Side-chain substitutions in a minibinder against a Bacillales DNA methylase domain protein

The target, a DNA methylase adenine-specific domain-containing protein from Bacillales: MIEQTFRQMVKTIEQLSHRHATFTVFSDFIEMSAIAVANTVQISKYQEREKRYMRIIERYSKDELVKFADLLGMLTVLLEQKPDDYLGKLFMELELYNSWKGQFFTPLAVAEAMAEMATHNIDSIIKDKGYITVNEPTVGGGVTIIALAKVLQKRGYNYQSAMRVTAQDIDSRSVHMTYVQLSLLGINAIVIQGNTLLVEIVDHWKTPNHILNFSLLSKVEELENIKPIESEQLVLF

The starting design, an 81-residue minibinder: EPYFLIREFVFSMVQIYFFLYYSDDDDDNEEELEILLKQIERFEKILNKIFGDSDDEEVKAVIKFIKKQKNKLKEKLKKKK

Predicted complex (target, then binder):
Amino acid sequence: MIEQTFRQMVKTIEQLSHRHATFTVFSDFIEMSAIAVANTVQISKYQEREKRYMRIIERYSKDELVKFADLLGMLTVLLEQKPDDYLGKLFMELELYNSWKGQFFTPLAVAEAMAEMATHNIDSIIKDKGYITVNEPTVGGGVTIIALAKVLQKRGYNYQSAMRVTAQDIDSRSVHMTYVQLSLLGINAIVIQGNTLLVEIVDHWKTPNHILNFSLLSKVEELENIKPIESEQLVLF
Amino acid sequence: EPYFLIREFVFSMVQIYFFLYYSDDDDDNEEELEILLKQIERFEKILNKIFGDSDDEEVKAVIKFIKKQKNKLKEKLKKKK
Repeated sequence: MIEQTFRQMVKTIEQLSHRHATFTVFSDFIEMSAIAVANTVQISKYQEREKRYMRIIERYSKDELVKFADLLGMLTVLLEQKPDDYLGKLFMELELYNSWKGQFFTPLAVAEAMAEMATHNIDSIIKDKGYITVNEPTVGGGVTIIALAKVLQKRGYNYQSAMRVTAQDIDSRSVHMTYVQLSLLGINAIVIQGNTLLVEIVDHWKTPNHILNFSLLSKVEELENIKPIESEQLVLF
Repeated sequence: EPYFLIREFVFSMVQIYFFLYYSDDDDDNEEELEILLKQIERFEKILNKIFGDSDDEEVKAVIKFIKKQKNKLKEKLKKKK
């Protein structure tokens, strides 16, 4: 199922690439997705981001815009089944490293090994504070954060409540990739577009769980009766 | 179980966002509108229960936005009936 859905994403992007450069399609996908997600919760930036969204969609037909919605739905299904860096994998599968020279995305397995080494004492921290604080000053596409979430999950923690992330990158595409995947995973994060060396901030992207802080959900009995949305509804758009 | 609620909220709100942007009045399916309306009403109820007393301006803005999106879906449904 994961492999089939991932291959369908690749095929959908290839279909969009008949009329548009593949790198443009990928870049627009991650930006449109980031805006669509952010505009559900970061209302203070809604108008500014809405104007940008409108400019992006002008390049595409209605049928093409439906394909972008389908892509986000497929990404959501993949992340529901297994936390992973699917956008980084998609970037590599589409061979976009020829267009984005100098960009390197750490493989998930390497990031997981690093996370295991860096977190040998997290049980005491979580017992004391309830969560770990994560600061990633050059986050890239977000794989190091995703790896840490997987490590927490393997140790029996709910990463949606057990980690709070501040991530940063100068490249807007890296910021959009990180924001989309962390948001869909329900990670409490703020993703900053800025220059760490110059302490310059261009923008900040707050995940839904950062703004709403759903860590309080365990205290509400009514939530025990909520059922997951069916997978076919996740794909229909 | 605790992993799905945030994802379901985000997906539902994004689904509604795309629906409001991409669907034409002539193409709207009454059944789809009723499903989306049910989803957003459910999350409005949940968020008001959890955060109805919140002083956080960002949280209050989200609740207000959900009501706005709900009203847009209701208006579309009225045109179909």

The site is largely helical, with a hydrophobic stretch around target Ala36, Val37 and Leu212, charges at target Glu50, Lys62 and Glu80, and a C-terminal loop alongside. The binder's first helix makes most of the contacts, supported by the other two. Nothing here has been made or assayed; all structures and binding effects are predictions. Each variant is built on and compared with the best design so far, and is kept only if it scores better.

1. Phe65Tyr is a predicted improvement in binding over the starting design, and is carried forward. The ring, on the binder's third helix, lies against target Ile43 and Tyr46 both before and after. The added hydroxyl finds no hydrogen-bond partner on the target, so the contacts leave the gain unexplained.

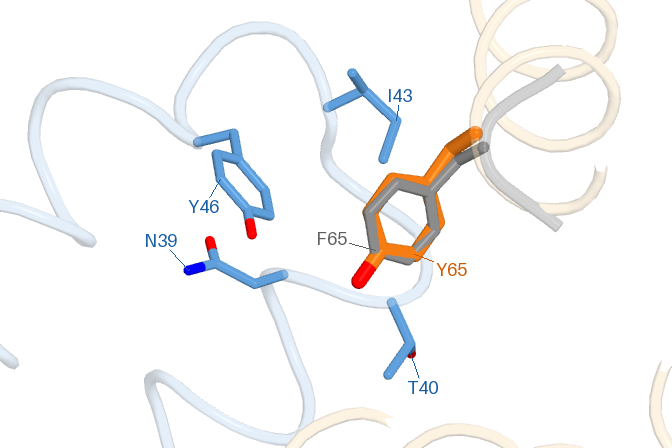
Phe65Tyr beside target Thr40, Ile43 and Tyr46, with the old side chain gray, the new one orange and target residues blue. Only one of the repeated predictions is pictured each time, with dashes for its possible hydrogen bonds; some don't hold up in repeat predictions, and the text doesn't count them.

2. For Phe51Tyr, in the second helix, predicted affinity is compromised. The ring keeps target Leu212, adds Leu216, and hydrogen-bonds to the target backbone at Leu212 and Asn213. Those bonds may not repay the cost of stripping water from a hydroxyl, and binder Asp24 also loses its salt bridge to target Lys62.

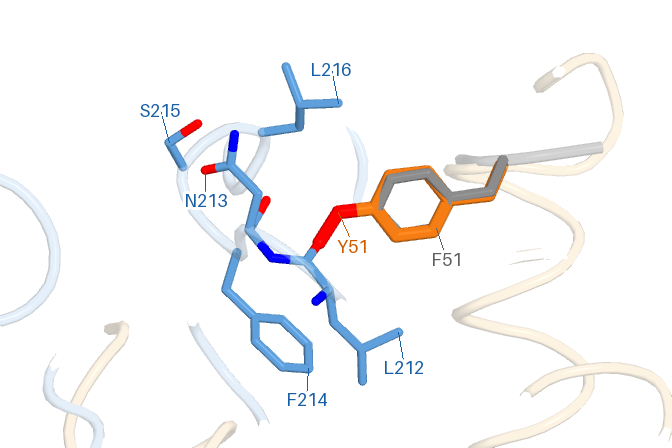
Phe51Tyr with target Leu212, Asn213 and Leu216.

3. Phe11Asp and Tyr17Glu, both in the first helix, are together expected to weaken the complex. Phe11 rests on target Leu234, Val235 and Leu236, whereas aspartate merely grazes target Thr76. Tyr17 hydrogen-bonds to target Asn39 and Glu50; glutamate bonds to target Tyr46 instead and brings like charge near Glu50. Either substitution could be responsible.

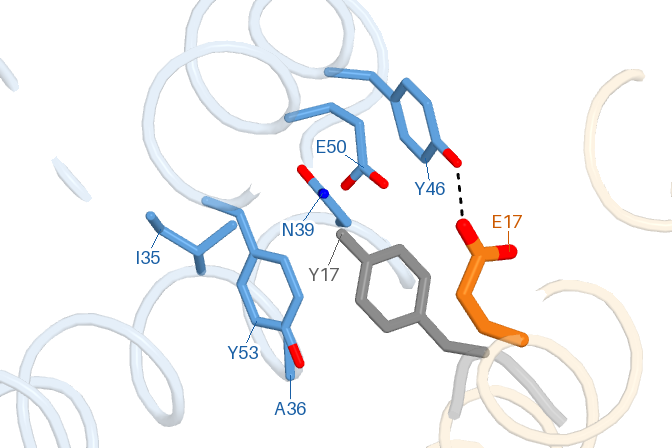
Tyr17Glu with target Asn39, Tyr46, Glu50 and Tyr53.

4. According to the model, Leu5Trp likely diminishes binding. Near the start of the first helix, leucine sits among target Leu217, Val220, Glu221 and Ile226. The indole keeps Ile226 but otherwise turns to target Phe214 and Leu223, while binder Tyr3 loses its backbone bond to target Gln160. The ring is probably too bulky.

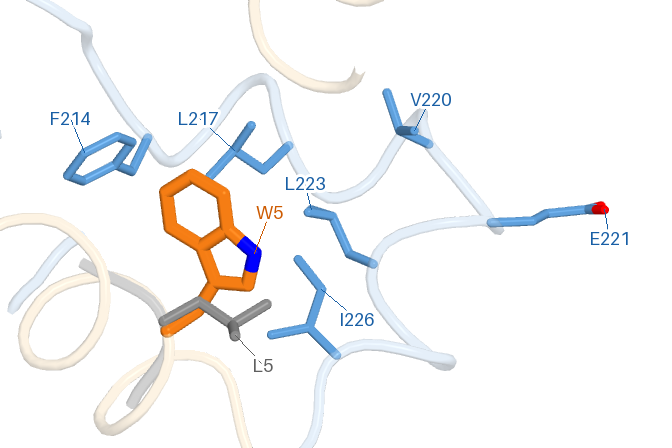
Leu5Trp among target Phe214, Leu217, Leu223 and Ile226.

5. Gln15Asn is neither a gain nor a loss in predicted binding, so glutamine stays. The shorter amide, midway along the first helix, trades contact with target Leu236 for Leu234 and Val235. It still hydrogen-bonds to the backbone of target Val235, which may be why the shortening is tolerated.

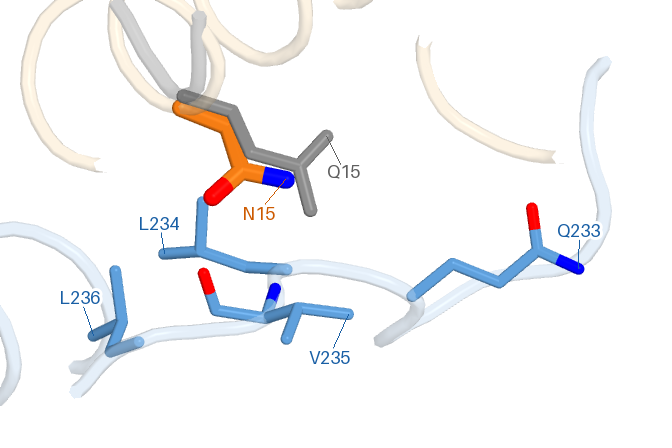
Gln15Asn beside target Leu234, Val235 and Leu236.

6. With Tyr17Gly, computed affinity falls. Glycine gives up the ring's packing against target Ala36, Tyr46 and Tyr53 and its hydrogen bonds to target Asn39 and Glu50, and it is also a poor helix former. As with the glutamate variant, the result suggests that tyrosine's combination of ring and hydroxyl suits this spot.

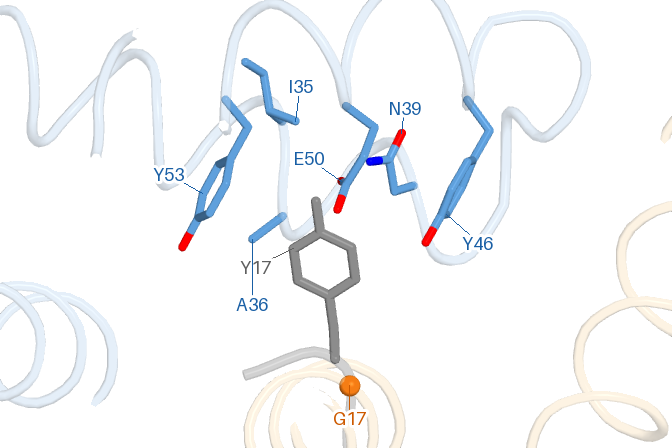
Tyr17Gly with target Ala36, Asn39, Tyr46, Glu50 and Tyr53.

7. Glu8Tyr is expected to loosen the complex. From the first helix, glutamate lies along target Pro228 and Ile229 and hydrogen-bonds to the Ile229 backbone. Tyrosine touches target Ile226 and Ile229 without making that bond, and the salt bridge from binder Arg7 to target Glu80 disappears. Aromatic packing seems a poor replacement for a polar hold on this loop.

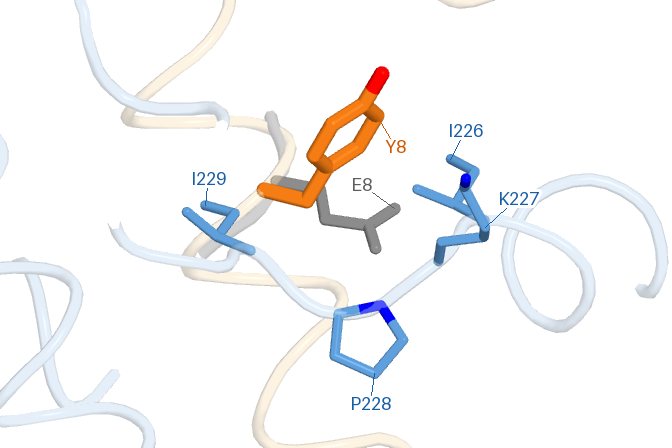
Glu8Tyr against target Ile226, Pro228 and Ile229.

8. Phe4Leu with Ser23Val likely diminishes binding sharply, by the model's account. Phe4, early in the first helix, covers target Pro228, a favorable ring-on-proline arrangement; leucine only brushes target Glu80. In the loop after that helix, valine loses serine's faint contacts with target Lys62 and Phe237. The lost ring is the more obvious suspect, but neither substitution is tried alone.

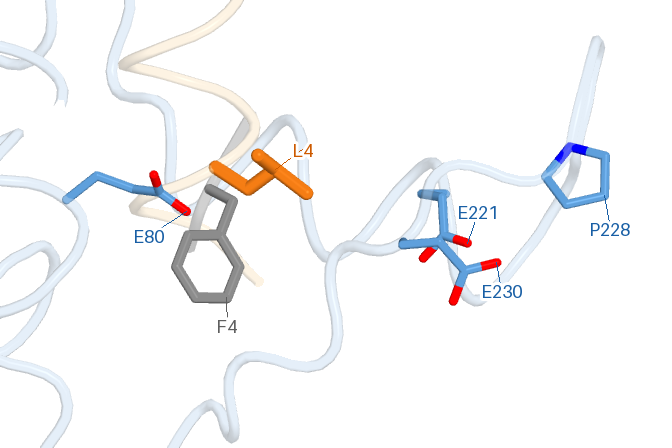
Phe4Leu with target Glu80 and Pro228.

9. Leu5Ile with Val62Lys is a large step backward in predicted binding. The model cannot place this binder reliably, so there are no new contacts to read. Val62, on the third helix, normally fits against target Val41 and Leu212, where a long, charged lysine would plausibly be unwelcome, though this pair cannot establish that.

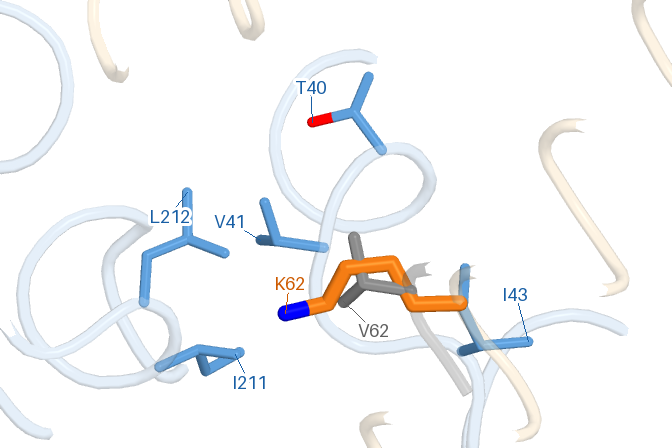
Val62Lys with target Val41 and Leu212.

10. For Tyr3Thr with Ile46His, modelled affinity is reduced. Near the binder's N-terminus, threonine keeps the backbone bond to target Gln160 and adds a side-chain one, but loses the ring's packing on target Asn158 and Gln160. In the second helix, histidine abandons isoleucine's contacts with target Val220 and Glu224. The whole binder shifts, making the cause hard to assign.

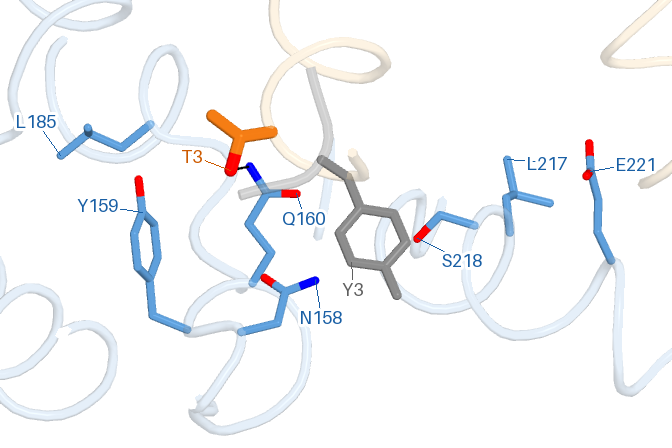
Tyr3Thr beside target Asn158, Tyr159 and Gln160.

11. Arg7Trp with Phe51Met is expected to weaken the complex. In the first helix, tryptophan keeps arginine's contacts with target Thr76 and Glu80 and reaches Leu234, but cannot form the salt bridge. Methionine retains target Leu212 and adds Leu216. The extra packing apparently fails to make up for the lost charge pair, the lost phenyl ring, or both.

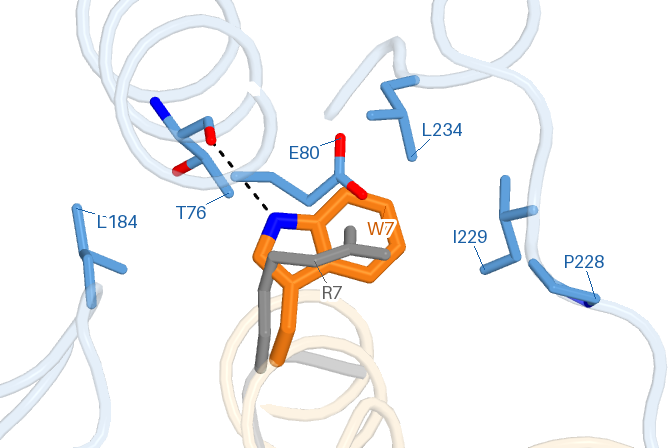
Arg7Trp with target Thr76, Glu80 and Leu234.

12. The model indicates that Glu8Gly likely reduces binding. Glycine has no lasting contact with the target, and neighboring binder Arg7 comes away from target Thr76 and Glu80. Both a large side chain and none at all now fare worse than glutamate, consistent with its bond to the target Ile229 backbone mattering.

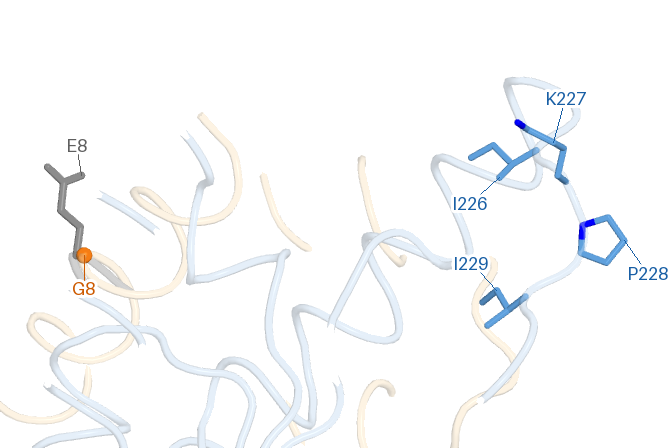
Glu8Gly beside target Pro228 and Ile229.

13. Gln15Leu is a step back in predicted binding. Leucine nestles against target Leu234 and Leu236 but cannot hydrogen-bond to the target Val235 backbone. Since asparagine keeps that bond and is tolerated, the position appears to need a polar group despite its greasy neighbors.

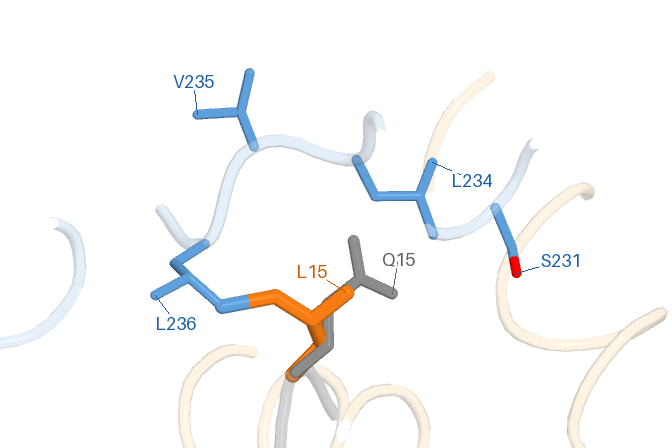
Gln15Leu with target Leu234, Val235 and Leu236.

14. For Ile6Gln with Tyr65Thr, predicted affinity is severely compromised. In the first helix, isoleucine contacts target Gly186, Pro208 and Asn209; glutamine keeps Gly186, touches Phe214 and bonds to the target Leu184 backbone. Threonine retains target Ile43 but loses Tyr46. Both substitutions remove hydrophobic surface, and either may account for the drop.

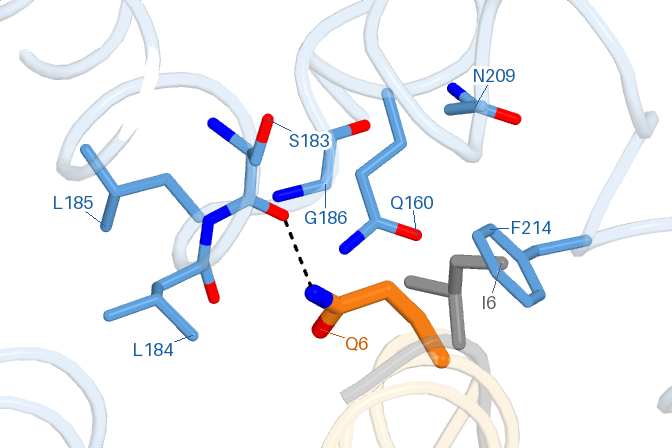
Ile6Gln among target Leu184, Gly186, Asn209 and Phe214.

15. Tyr21His with Asp55Lys is expected to strengthen the complex, and both are carried forward. Late in the first helix, histidine preserves tyrosine's hydrogen bond to target Glu50 and its packing on target Tyr53, while releasing Met54 and Ile57. Binder position 55, in a loop, has no persistent target contact either way. The contacts neither explain the gain nor show which substitution supplies it.

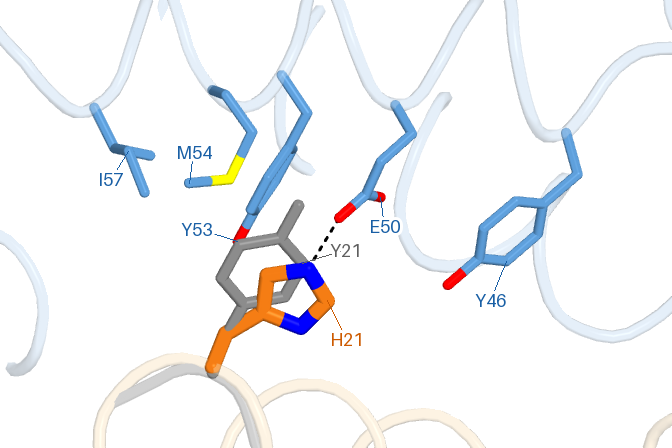
Tyr21His with target Glu50, Tyr53, Met54 and Ile57.

16. By the model's reckoning, Val14Leu with Tyr65Leu likely has little effect on binding, and the pair is not kept. In the first helix, Leu14 retains target Ala36, Val37 and Leu236 and adds Thr40 and Leu72. Leu65 keeps target Thr40, Ile43 and Tyr46 and adds Val41. Both sites seem to accept leucine, although opposing effects could cancel.

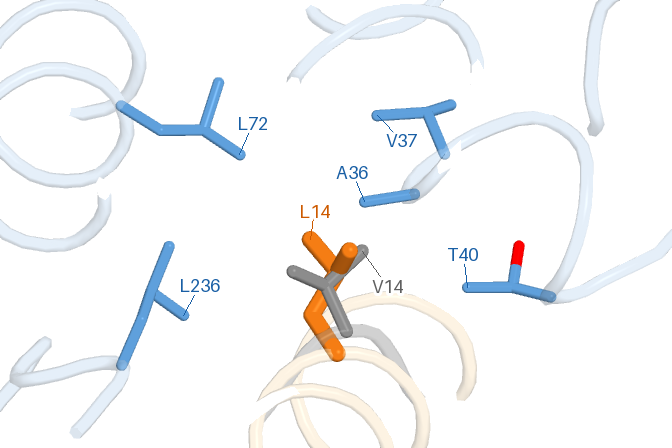
Val14Leu among target Ala36, Val37, Thr40, Leu72 and Leu236.

17. Leu5Ile with Arg7Lys leaves predicted binding about level with the best design so far, and is set aside. Isoleucine only skims target Leu217, which leucine rests against, and lysine touches target Glu80 without the salt bridge. That bridge therefore looks dispensable here. Isoleucine's tolerance in this pair also points to Val62Lys as the likelier problem in variant 9.

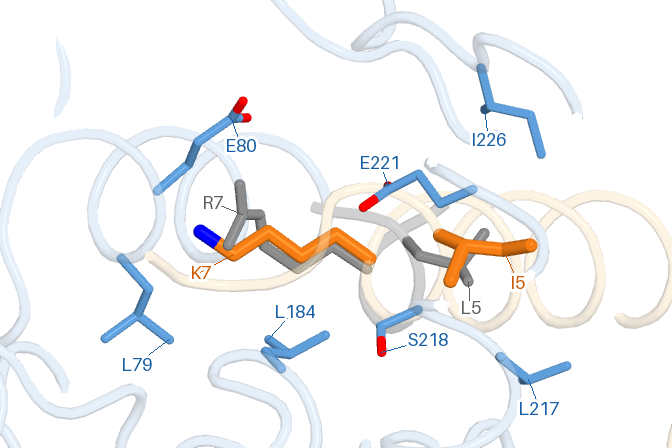
Arg7Lys and Leu5Ile with target Glu80, Leu217 and Ile226.

The best design overall is variant 15, carrying Tyr21His, Asp55Lys and Phe65Tyr. It is predicted to bind far better than the starting design, with a confidently modelled interface.

Its sequence: EPYFLIREFVFSMVQIYFFLHYSDDDDDNEEELEILLKQIERFEKILNKIFGDSKDEEVKAVIKYIKKQKNKLKEKLKKKK

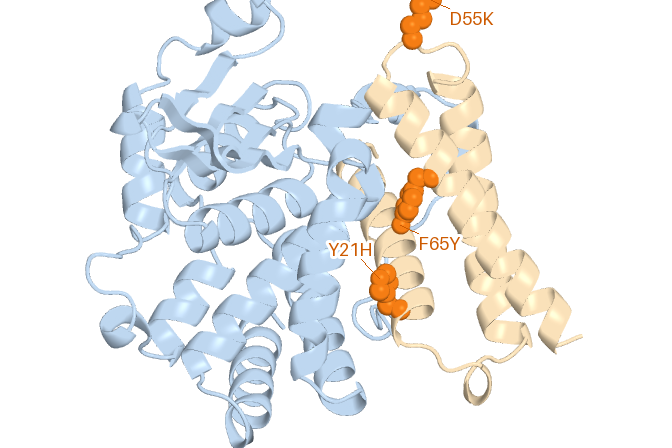
The final complex, with the target pale blue, the binder pale orange and the side chains that differ from the start as orange spheres.

The predictions favor a largely hydrophobic first helix with well-placed polar groups. Binder Val10, Val14 and Phe18 cover the surface around target Ala36 and Val37, while Tyr17 packs and hydrogen-bonds near target Asn39 and Glu50. Toward the target's C-terminal loop, the preference is for glutamate at binder position 8 and an amide at 15, both bonding to exposed backbone. Leucine or isoleucine suits position 5, and a positive side chain serves at 7. Paired substitutions suggest, less firmly, keeping binder Tyr3, Phe4, Ile6, Phe11 and Ile46.

On the supporting helices, the model favors binder Phe51 and Val62 against target Leu212, and tyrosine, or perhaps leucine, at 65 against target Ile43 and Tyr46. His21 and Lys55 are favored as a pair. It disfavors glycine at binder positions 8 and 17, tryptophan at 5, tyrosine at 51, trading the backbone-binding side chains for greasier ones, and probably any charge introduced against hydrophobic patches or near a like charge.